The target was a DUF6894 domain-containing protein from Alphaproteobacteria.

Target sequence: MAQYFLHVHNGTGFTRDEEGQDFADLTAARIGAIDGIRSILSEEVRSGALDLAGQVEVTDAAGHIALTLPFEEAVEIHRRSTTIEESL

Starting nanobody, numbered sequentially: QLQLVESGGGLVQAGGSLRLSCTASGSVHEMGWFRQGPGKEREFVAYIYVRTGKTYYADSVKGRFTISRDNAKNTLYLQMNSLKSEDTAVYYCAAYASPDDAERVWGKGTRVTVSS

Co-folded model of the target and the binder:
């Protein structure tokens, strides 16, 4: 078990995780970060927005970075590009 | 199953340079380098996301180490410059095959010794 802190940077600013959580290991913390990002993005989509510029910064209790996970790496975005743009 | 093979470790004098390599046997989403010094816990060194090329570094190595990747060869590199005795460790390559992968894959490690 290890304590990790999942800090969020997004379009609404910085949200510090002051409490932290106990995880089995860094992999478990990573899964928690992925789930948190997907939750944030799903709420934004309900409001008609999607901002992938954010990230989660995972630190240990001493404040050392253990992992940084950008929002865009927690999801796959699929776009169909089949239309030739009309030029003027 | 994904396998990772490191190489490039060795003995080097302080102030010197060394380049580590890690070849992956299959698809990877993200890769990184971790290290474990004598009597210490394994610590994060550098990380790269394959799709976007975004990179991240521990504060202790910023400006001295560069992580990079050759996508055609499925190979991760760590260029280590201005080496210090504190960089002496076994360096491990690690990866996840996908964003949802619950299991990190580790290589066997390659030893780096920095002598004064």
């Amino acid at each position: 078990m290890a304590q990790y802190f999942l800090h969020v940077h997004n379009g609404t600013g910085f949200t510090r995780d002051e409490e932290g959580q106990d995880f089995a290991d860094l992999t478990a913390a990573r899964i928690g970060a992925i789930d948190g990002i997907r939750s944030i993005l799903s709420e934004e989509v309900r409001s008609g927005a999607l901002d992938l510029a954010g990230q989660v910064e995972v630190t240990d209790a001493a404040g050392h970075i253990a992992l940084t996970l950008p929002f865009e790496e927690a999801v796959e975005i699929h776009r169909r590009s089949t239309t030739i743009e009309e030029s003027l | 199953q994904l396998q990772l093979v490191e190489s490039g470790g060795g003995l080097v004098q302080a102030g010197g340079s060394l380049r580590l390599s890690c070849t992956a046997s299959g698809s990877v989403h993200e890769m990184g380098w971790f290290r474990q010094g004598p009597g210490k816990e394994r610590e994060f060194v550098a990380y790269i996301y394959v799709r976007t090329g975004k990179t991240y570094y521990a504060d202790s190595v910023k400006g001295r180490f560069t992580i990079s990747r050759d996508n055609a060869k499925n190979t991760l590199y760590l260029q280590m410059n201005s080496l210090k005795s504190e960089d002496t460790a076994v360096y491990y390559c690690a990866a996840y095959a996908s964003p949802d992968d619950a299991e990190r894959v580790w290589g066997k490690g390659t030893r780096v010794t920095v002598s004064s």

All structures and effects on binding described here were computed, not measured.

## Round 1: Y56L

Y56L was predicted to be damaging, and the starting design remained the parent. The binder's Tyr56, at the end of CDR2, had rested against Thr68 and Pro70 on a target strand. With leucine there, the nanobody could not be placed reliably on the target, so the new contacts were unknown. The broad aromatic ring may have been needed to cover that strand.

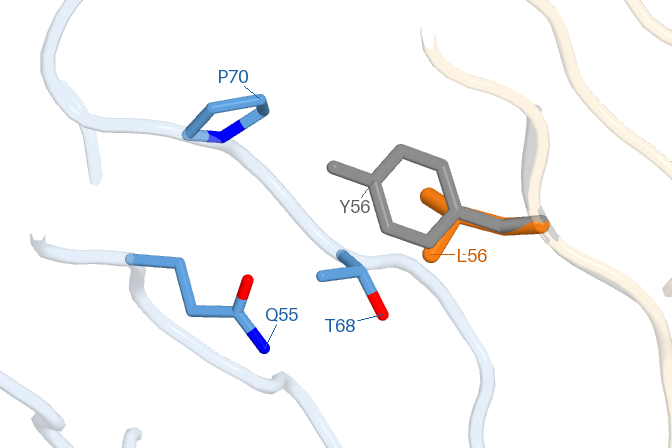
Y56L overlaid on the parent's pose, with the old side chain in gray, the new one in orange and target Gln55, Thr68 and Pro70 in blue. Here and below, any dashes link polar atoms that lie close in one sampled model; the text goes by what most predictions agree on, which may be fewer bonds.

## Round 2: Y49R

The CDR2 mutation Y49R was also predicted to be damaging and was dropped. In the parent, Tyr49 hydrogen-bonded to the backbone of target Thr68 and lay against Leu69, Pro70 and Glu73. The arginine variant gave no dependable model of the complex. A flexible, charged side chain was probably a poor substitute for a ring on this partly nonpolar patch, despite the acidic residues nearby.

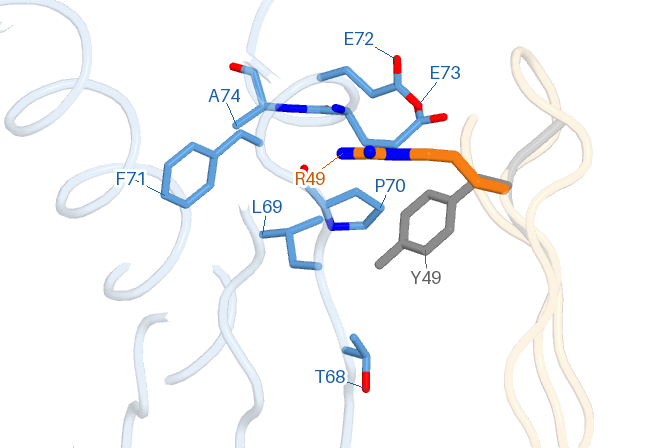
Y49R overlaid on the parent's pose, beside target residues Thr68 through Ala74.

## Round 3: R51K

R51K was predicted to be tolerated, but brought no gain and was not kept. The binder's Arg51, in CDR2, had made a salt bridge with target Glu73 and a hydrogen bond to the backbone of Glu72. Lysine lost the bridge but bonded to the backbones of both Glu72 and Val75, so one polar contact may have compensated for another.

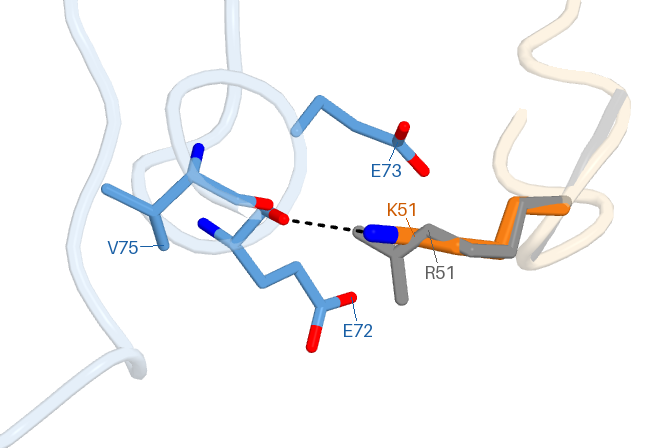
R51K with target Glu72, Glu73 and Val75.

## Round 4: T52S

T52S, one position further along CDR2, was predicted to be advantageous, and the variant became the parent. Threonine had touched target Glu72 and hydrogen-bonded to Glu73. Serine gave up the Glu72 contact but held Glu73 through both its side chain and its backbone, while the binder's Tyr49 gained packing against target Thr68. Removing the methyl group plausibly let the loop settle closer while preserving the hydroxyl.

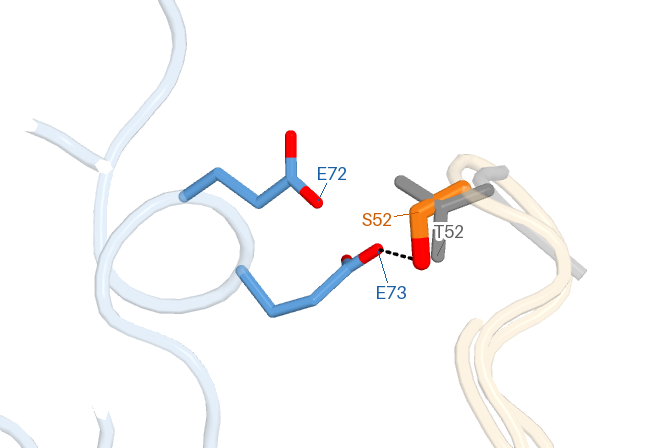
T52S beside target Glu72 and Glu73.

## Round 5: K54H

The prediction for K54H was damaging, so the parent kept Lys54. This CDR2 lysine had lain along target Pro70 and formed a salt bridge with Glu72. Histidine, mostly uncharged at neutral pH, retained only the proline contact. The binder also lost the packing of Tyr47 on target Leu67 and the backbone bond from Ser98 to target Arg30. Losing the charge pair was the likeliest local cause.

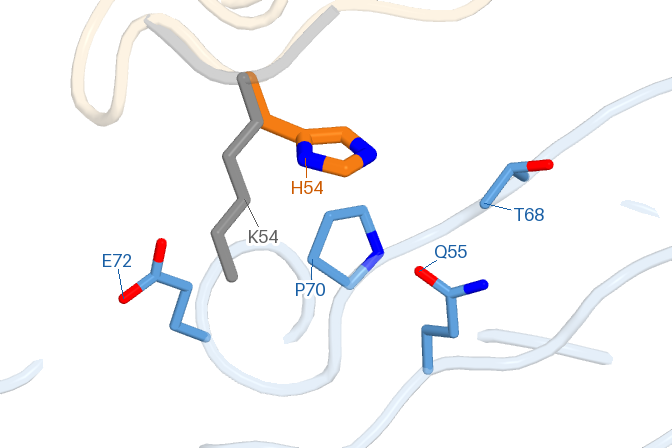
K54H with target Gln55, Thr68, Pro70 and Glu72.

## Round 6: P99V

In CDR3, P99V was predicted to be advantageous and was carried forward. The binder's Pro99 had contributed only a backbone hydrogen bond to target Arg30. Valine preserved that bond and added contacts with Ile34 and Ala74, on two target helices. Its branched hydrocarbon side chain appeared to reach a nonpolar patch that proline had left unused.

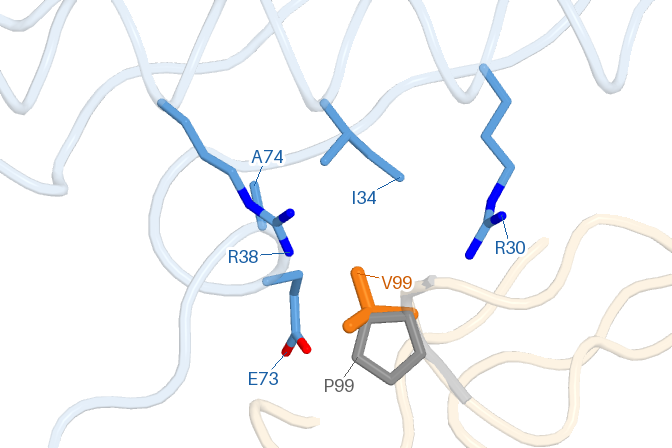
P99V among target Arg30, Ile34, Arg38, Glu73 and Ala74.

## Round 7: Y56V

Y56V was predicted to be severely damaging and was discarded. Whereas the binder's Tyr56 had spanned target Thr68 and Pro70, valine reached only Thr68. Aromatic rings stack well against proline, and the loss of that pairing probably accounted for much of the cost.

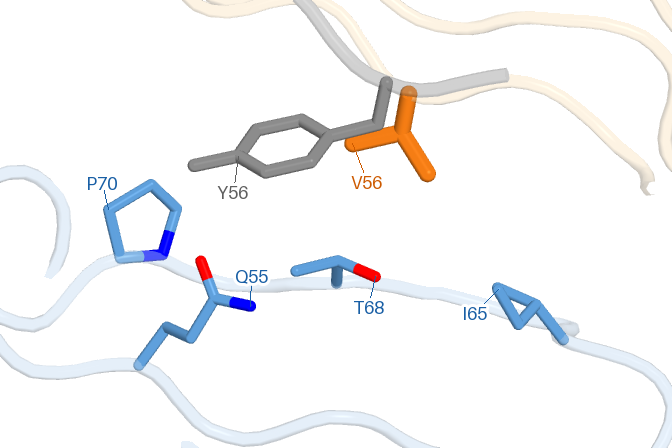
Y56V with target Gln55, Ile65, Thr68 and Pro70.

## Round 8: S52H

S52H came out as damaging in the prediction, and Ser52 stayed. Histidine still hydrogen-bonded to target Glu73 and added packing against Glu72 and Glu73, but the bond from the binder's backbone to Glu73 disappeared. The binder's His29 lost a hydrogen bond to the same glutamate. The larger ring seemed to disturb the polar network around Glu73, at a cost the extra packing did not repay.

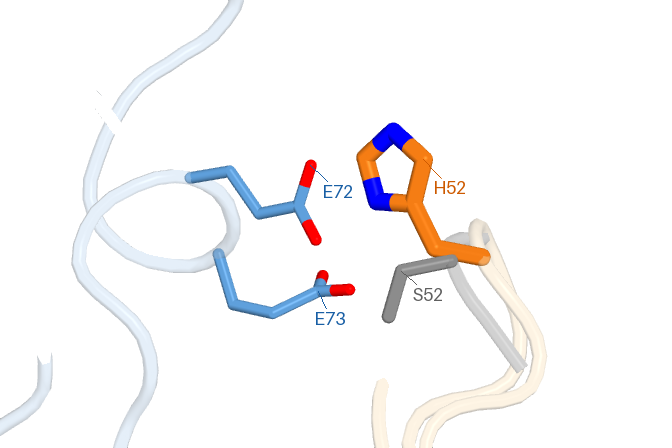
S52H beside target Glu72 and Glu73.

## Round 9: D101S

Predicted to be advantageous, the CDR3 mutation D101S joined the parent. The binder's Asp101 had made a backbone hydrogen bond to target Arg30, whereas serine only grazed Thr27, Arg30 and Ile31. The contacts did not explain the gain, since a bond was lost and nothing firm replaced it.

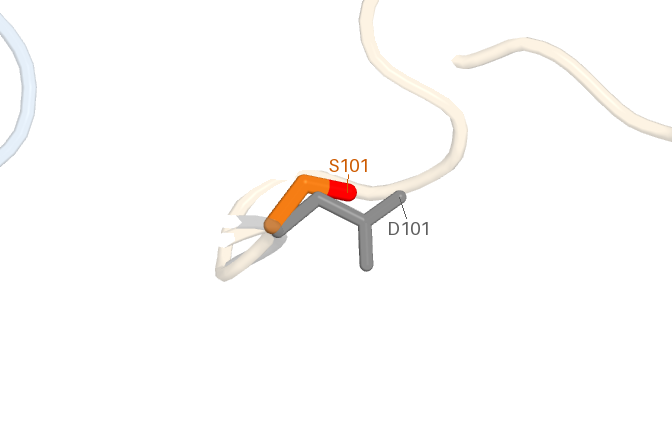
D101S, with no target residue near enough to be drawn.

## Round 10: A102D

A102D was predicted to be tolerated and left the parent unchanged. The binder's Ala102 had only brushed target Thr27, and aspartate was similarly marginal beside Thr27 and Ile31. The neighboring binder residue Ser101 gained a backbone hydrogen bond to target Arg30, without evident benefit. This part of CDR3 was probably exposed enough to accommodate a charge.

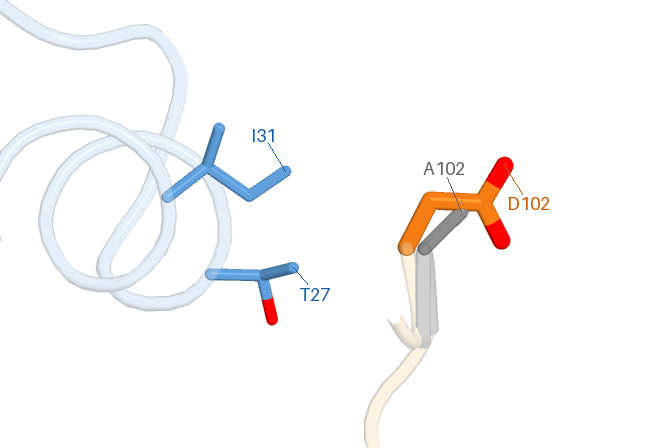
A102D with target Thr27 and Ile31.

## Round 11: Y56I

Y56I was predicted to be damaging and was not adopted. Like valine, isoleucine kept the contact with target Thr68 but missed Pro70, which the parent's tyrosine covered. Hydrophobic character alone appeared insufficient here without the reach and flat face of the ring.

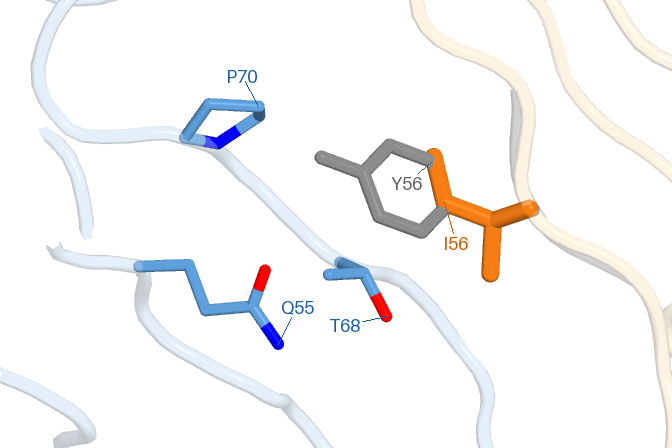
Y56I near target Gln55, Thr68 and Pro70.

## Round 12: Y96F

Near the start of CDR3, Y96F was predicted to be neutral, and the parent kept Tyr96. Tyrosine had packed against Thr27 and Arg30 on a target helix and hydrogen-bonded to Thr27. Phenylalanine preserved both packing contacts without that bond, and the backbone bond from binder Ser98 to target Arg30 also went. The hydroxyl therefore seemed dispensable as long as the ring remained.

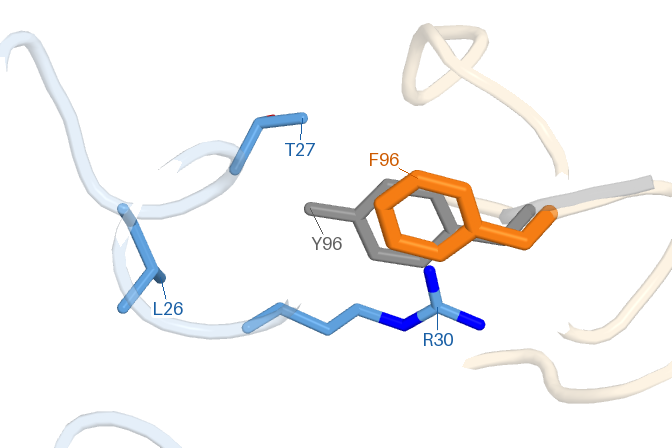
Y96F with target Leu26, Thr27 and Arg30.

## Round 13: Y96N

Y96N was predicted to be damaging and was set aside. Asparagine still touched target Arg30 but lost both the packing and the hydrogen bond that tyrosine had made with Thr27. Elsewhere, binder Phe34 gained contact with target Leu26, and binder Ser101 a backbone bond to target Arg30. The binder's Arg104, however, came close to that same like-charged arginine. Reduced coverage of the helix and this repulsion may both have contributed.

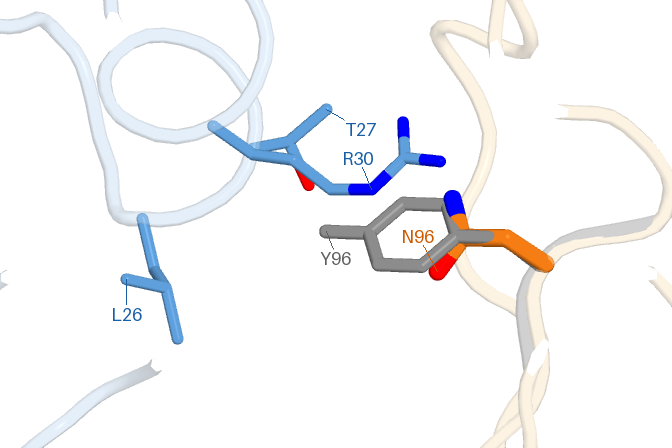
Y96N beside target Leu26, Thr27 and Arg30.

## Round 14: R104Q

R104Q, near the end of CDR3, was predicted to be advantageous and gave a new parent. The binder's Arg104 had made only glancing contact with target Leu26, Thr27 and Leu67, and glutamine merely skimmed the first two. No new contact accounted for the gain. Removing a positive charge from the neighborhood of target Arg30 was one possible reason.

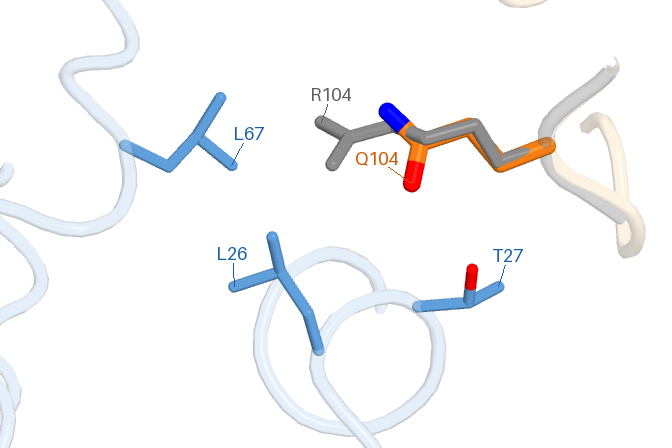
R104Q with target Leu26, Thr27 and Leu67.

## Round 15: Y96G

A severely damaging effect was predicted for Y96G, which was dropped. Glycine made no lasting contact with the target, where the parent's tyrosine had engaged Thr27 and Arg30. Binder His29 also lost its bond to the backbone of target Glu73, although binder Ser101 gained a backbone bond to target Arg30. Taken with phenylalanine and asparagine, this suggested that the cost grew as packing at position 96 was removed. Glycine may also have loosened the loop.

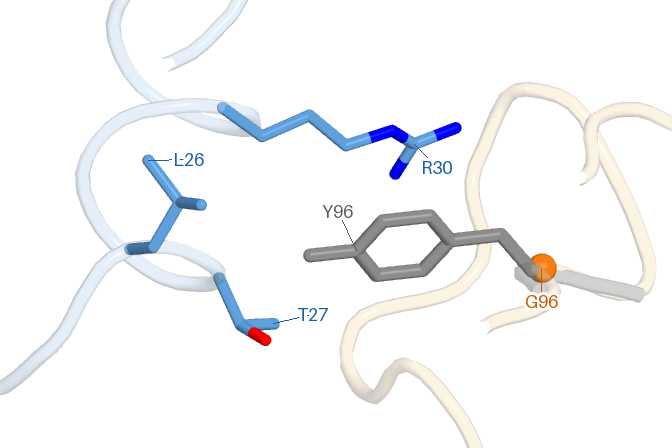
Y96G near target Leu26, Thr27 and Arg30.

## Round 16: S101R

S101R was predicted to be damaging, so serine stayed. The binder's Ser101 had sat at the fringe of target Thr27, Arg30 and Ile31, while arginine made a backbone hydrogen bond to Arg30. That added bond did not explain the result. Since both aspartate and arginine fared worse than serine, the position may have favored a small, uncharged residue.

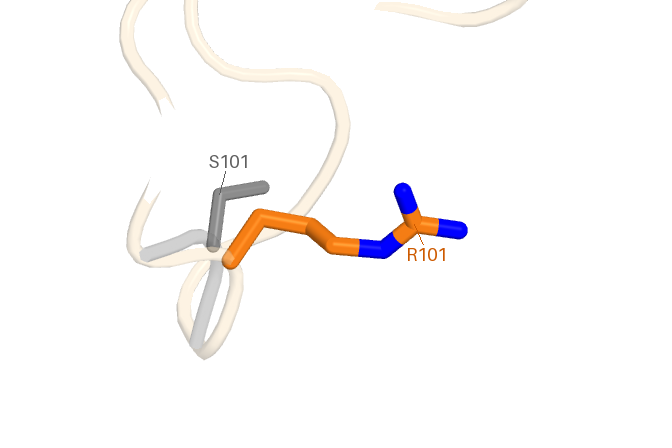
S101R, with no target residue within drawing distance.

## Round 17: H29F

The CDR1 mutation H29F was predicted to be strongly damaging and was rejected. In the parent, His29 rested against target Glu73 and hydrogen-bonded to both its backbone and its side chain. Phenylalanine kept the packing but could form neither bond. Unlike position 96, this site appeared to depend on the side chain's polar atoms.

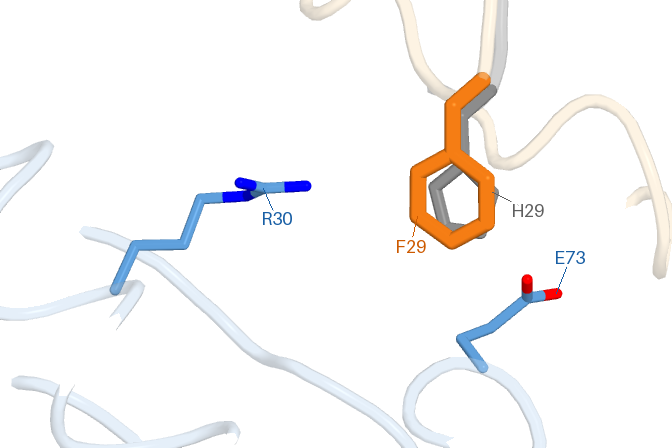
H29F with target Arg30 and Glu73.

## Round 18: E103Y

E103Y was predicted to be tolerated, with too little change to be kept. Both glutamate and tyrosine at this CDR3 position made only faint contact with target Thr27. Indifference to such different side chains fitted a position lying largely outside the interface.

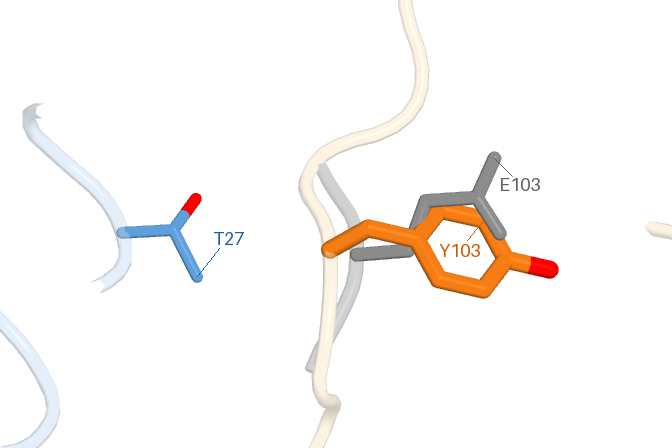
E103Y beside target Thr27.

## Round 19: Y56L

Repeated on the current parent, Y56L was predicted to be severely damaging, and Tyr56 was retained. This time a pose was obtained, in which leucine touched target Thr68 but lacked tyrosine's contact with Pro70. The binder's Phe44, Arg51 and Lys54 also lost packing against target Ala66, Glu73 and Glu72, respectively. The tyrosine may thus have helped seat this whole face of the nanobody.

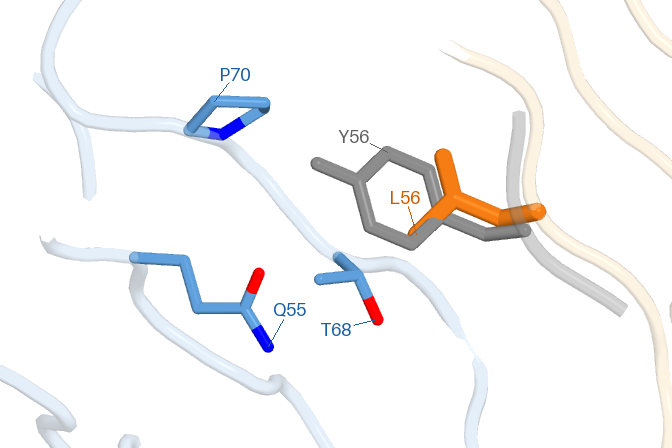
Y56L with target Gln55, Thr68 and Pro70.

## The resulting design

The best design carried T52S+P99V+D101S+R104Q. It was predicted to be far better than the starting nanobody, and its interface was modelled with confidence.

Final sequence: QLQLVESGGGLVQAGGSLRLSCTASGSVHEMGWFRQGPGKEREFVAYIYVRSGKTYYADSVKGRFTISRDNAKNTLYLQMNSLKSEDTAVYYCAAYASVDSAEQVWGKGTRVTVSS

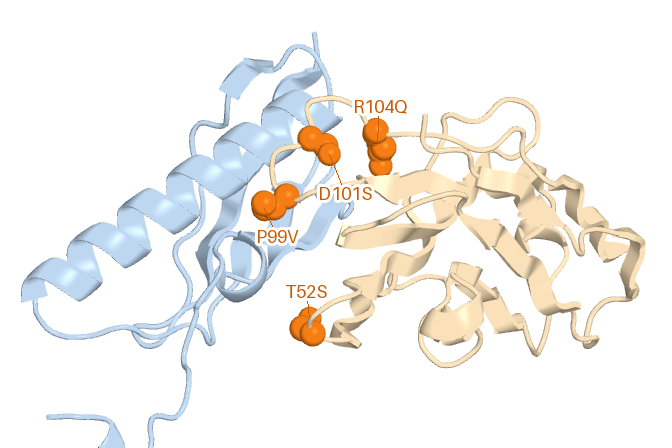
The whole final complex, with the target in pale blue, the binder in pale orange and side chains that differ from the start as orange spheres.

## What the predictions favored

Along the target strand from Thr68 to Pro70, the predictions favored tyrosines at binder positions 49 and 56. At target Glu72 and Glu73, they favored hydrogen-bond donors and positive charge from the binder: histidine at 29, arginine or lysine at 51, a compact serine at 52 and lysine at 54.

The target helix bearing Thr27 and Arg30 was best matched by an aromatic ring at binder position 96, either tyrosine or phenylalanine. Valine at 99 supplied nonpolar contact, which in the final model was with target Ala74. At the rim of CDR3, uncharged polar residues were preferred at 101 and 104, for reasons the contacts left open, while 102 and 103 each accepted the one substitution tried.

The binder's Glu30 and Asp100 formed salt bridges with target Arg30 and Arg38, respectively. Its Phe34, Phe44 and Tyr47 covered target Leu26 and Ile65 to Leu67, and its Ser98 backbone bonded to target Arg30. None of these positions was mutated, so their importance remained untested.

The predictions argued most strongly against aliphatic side chains at binder position 56, a nonpolar ring at 29 and removal of the side chain at 96. They also disfavored arginine at 49 or 101, added bulk at 52, histidine at 54 and a short polar side chain at 96.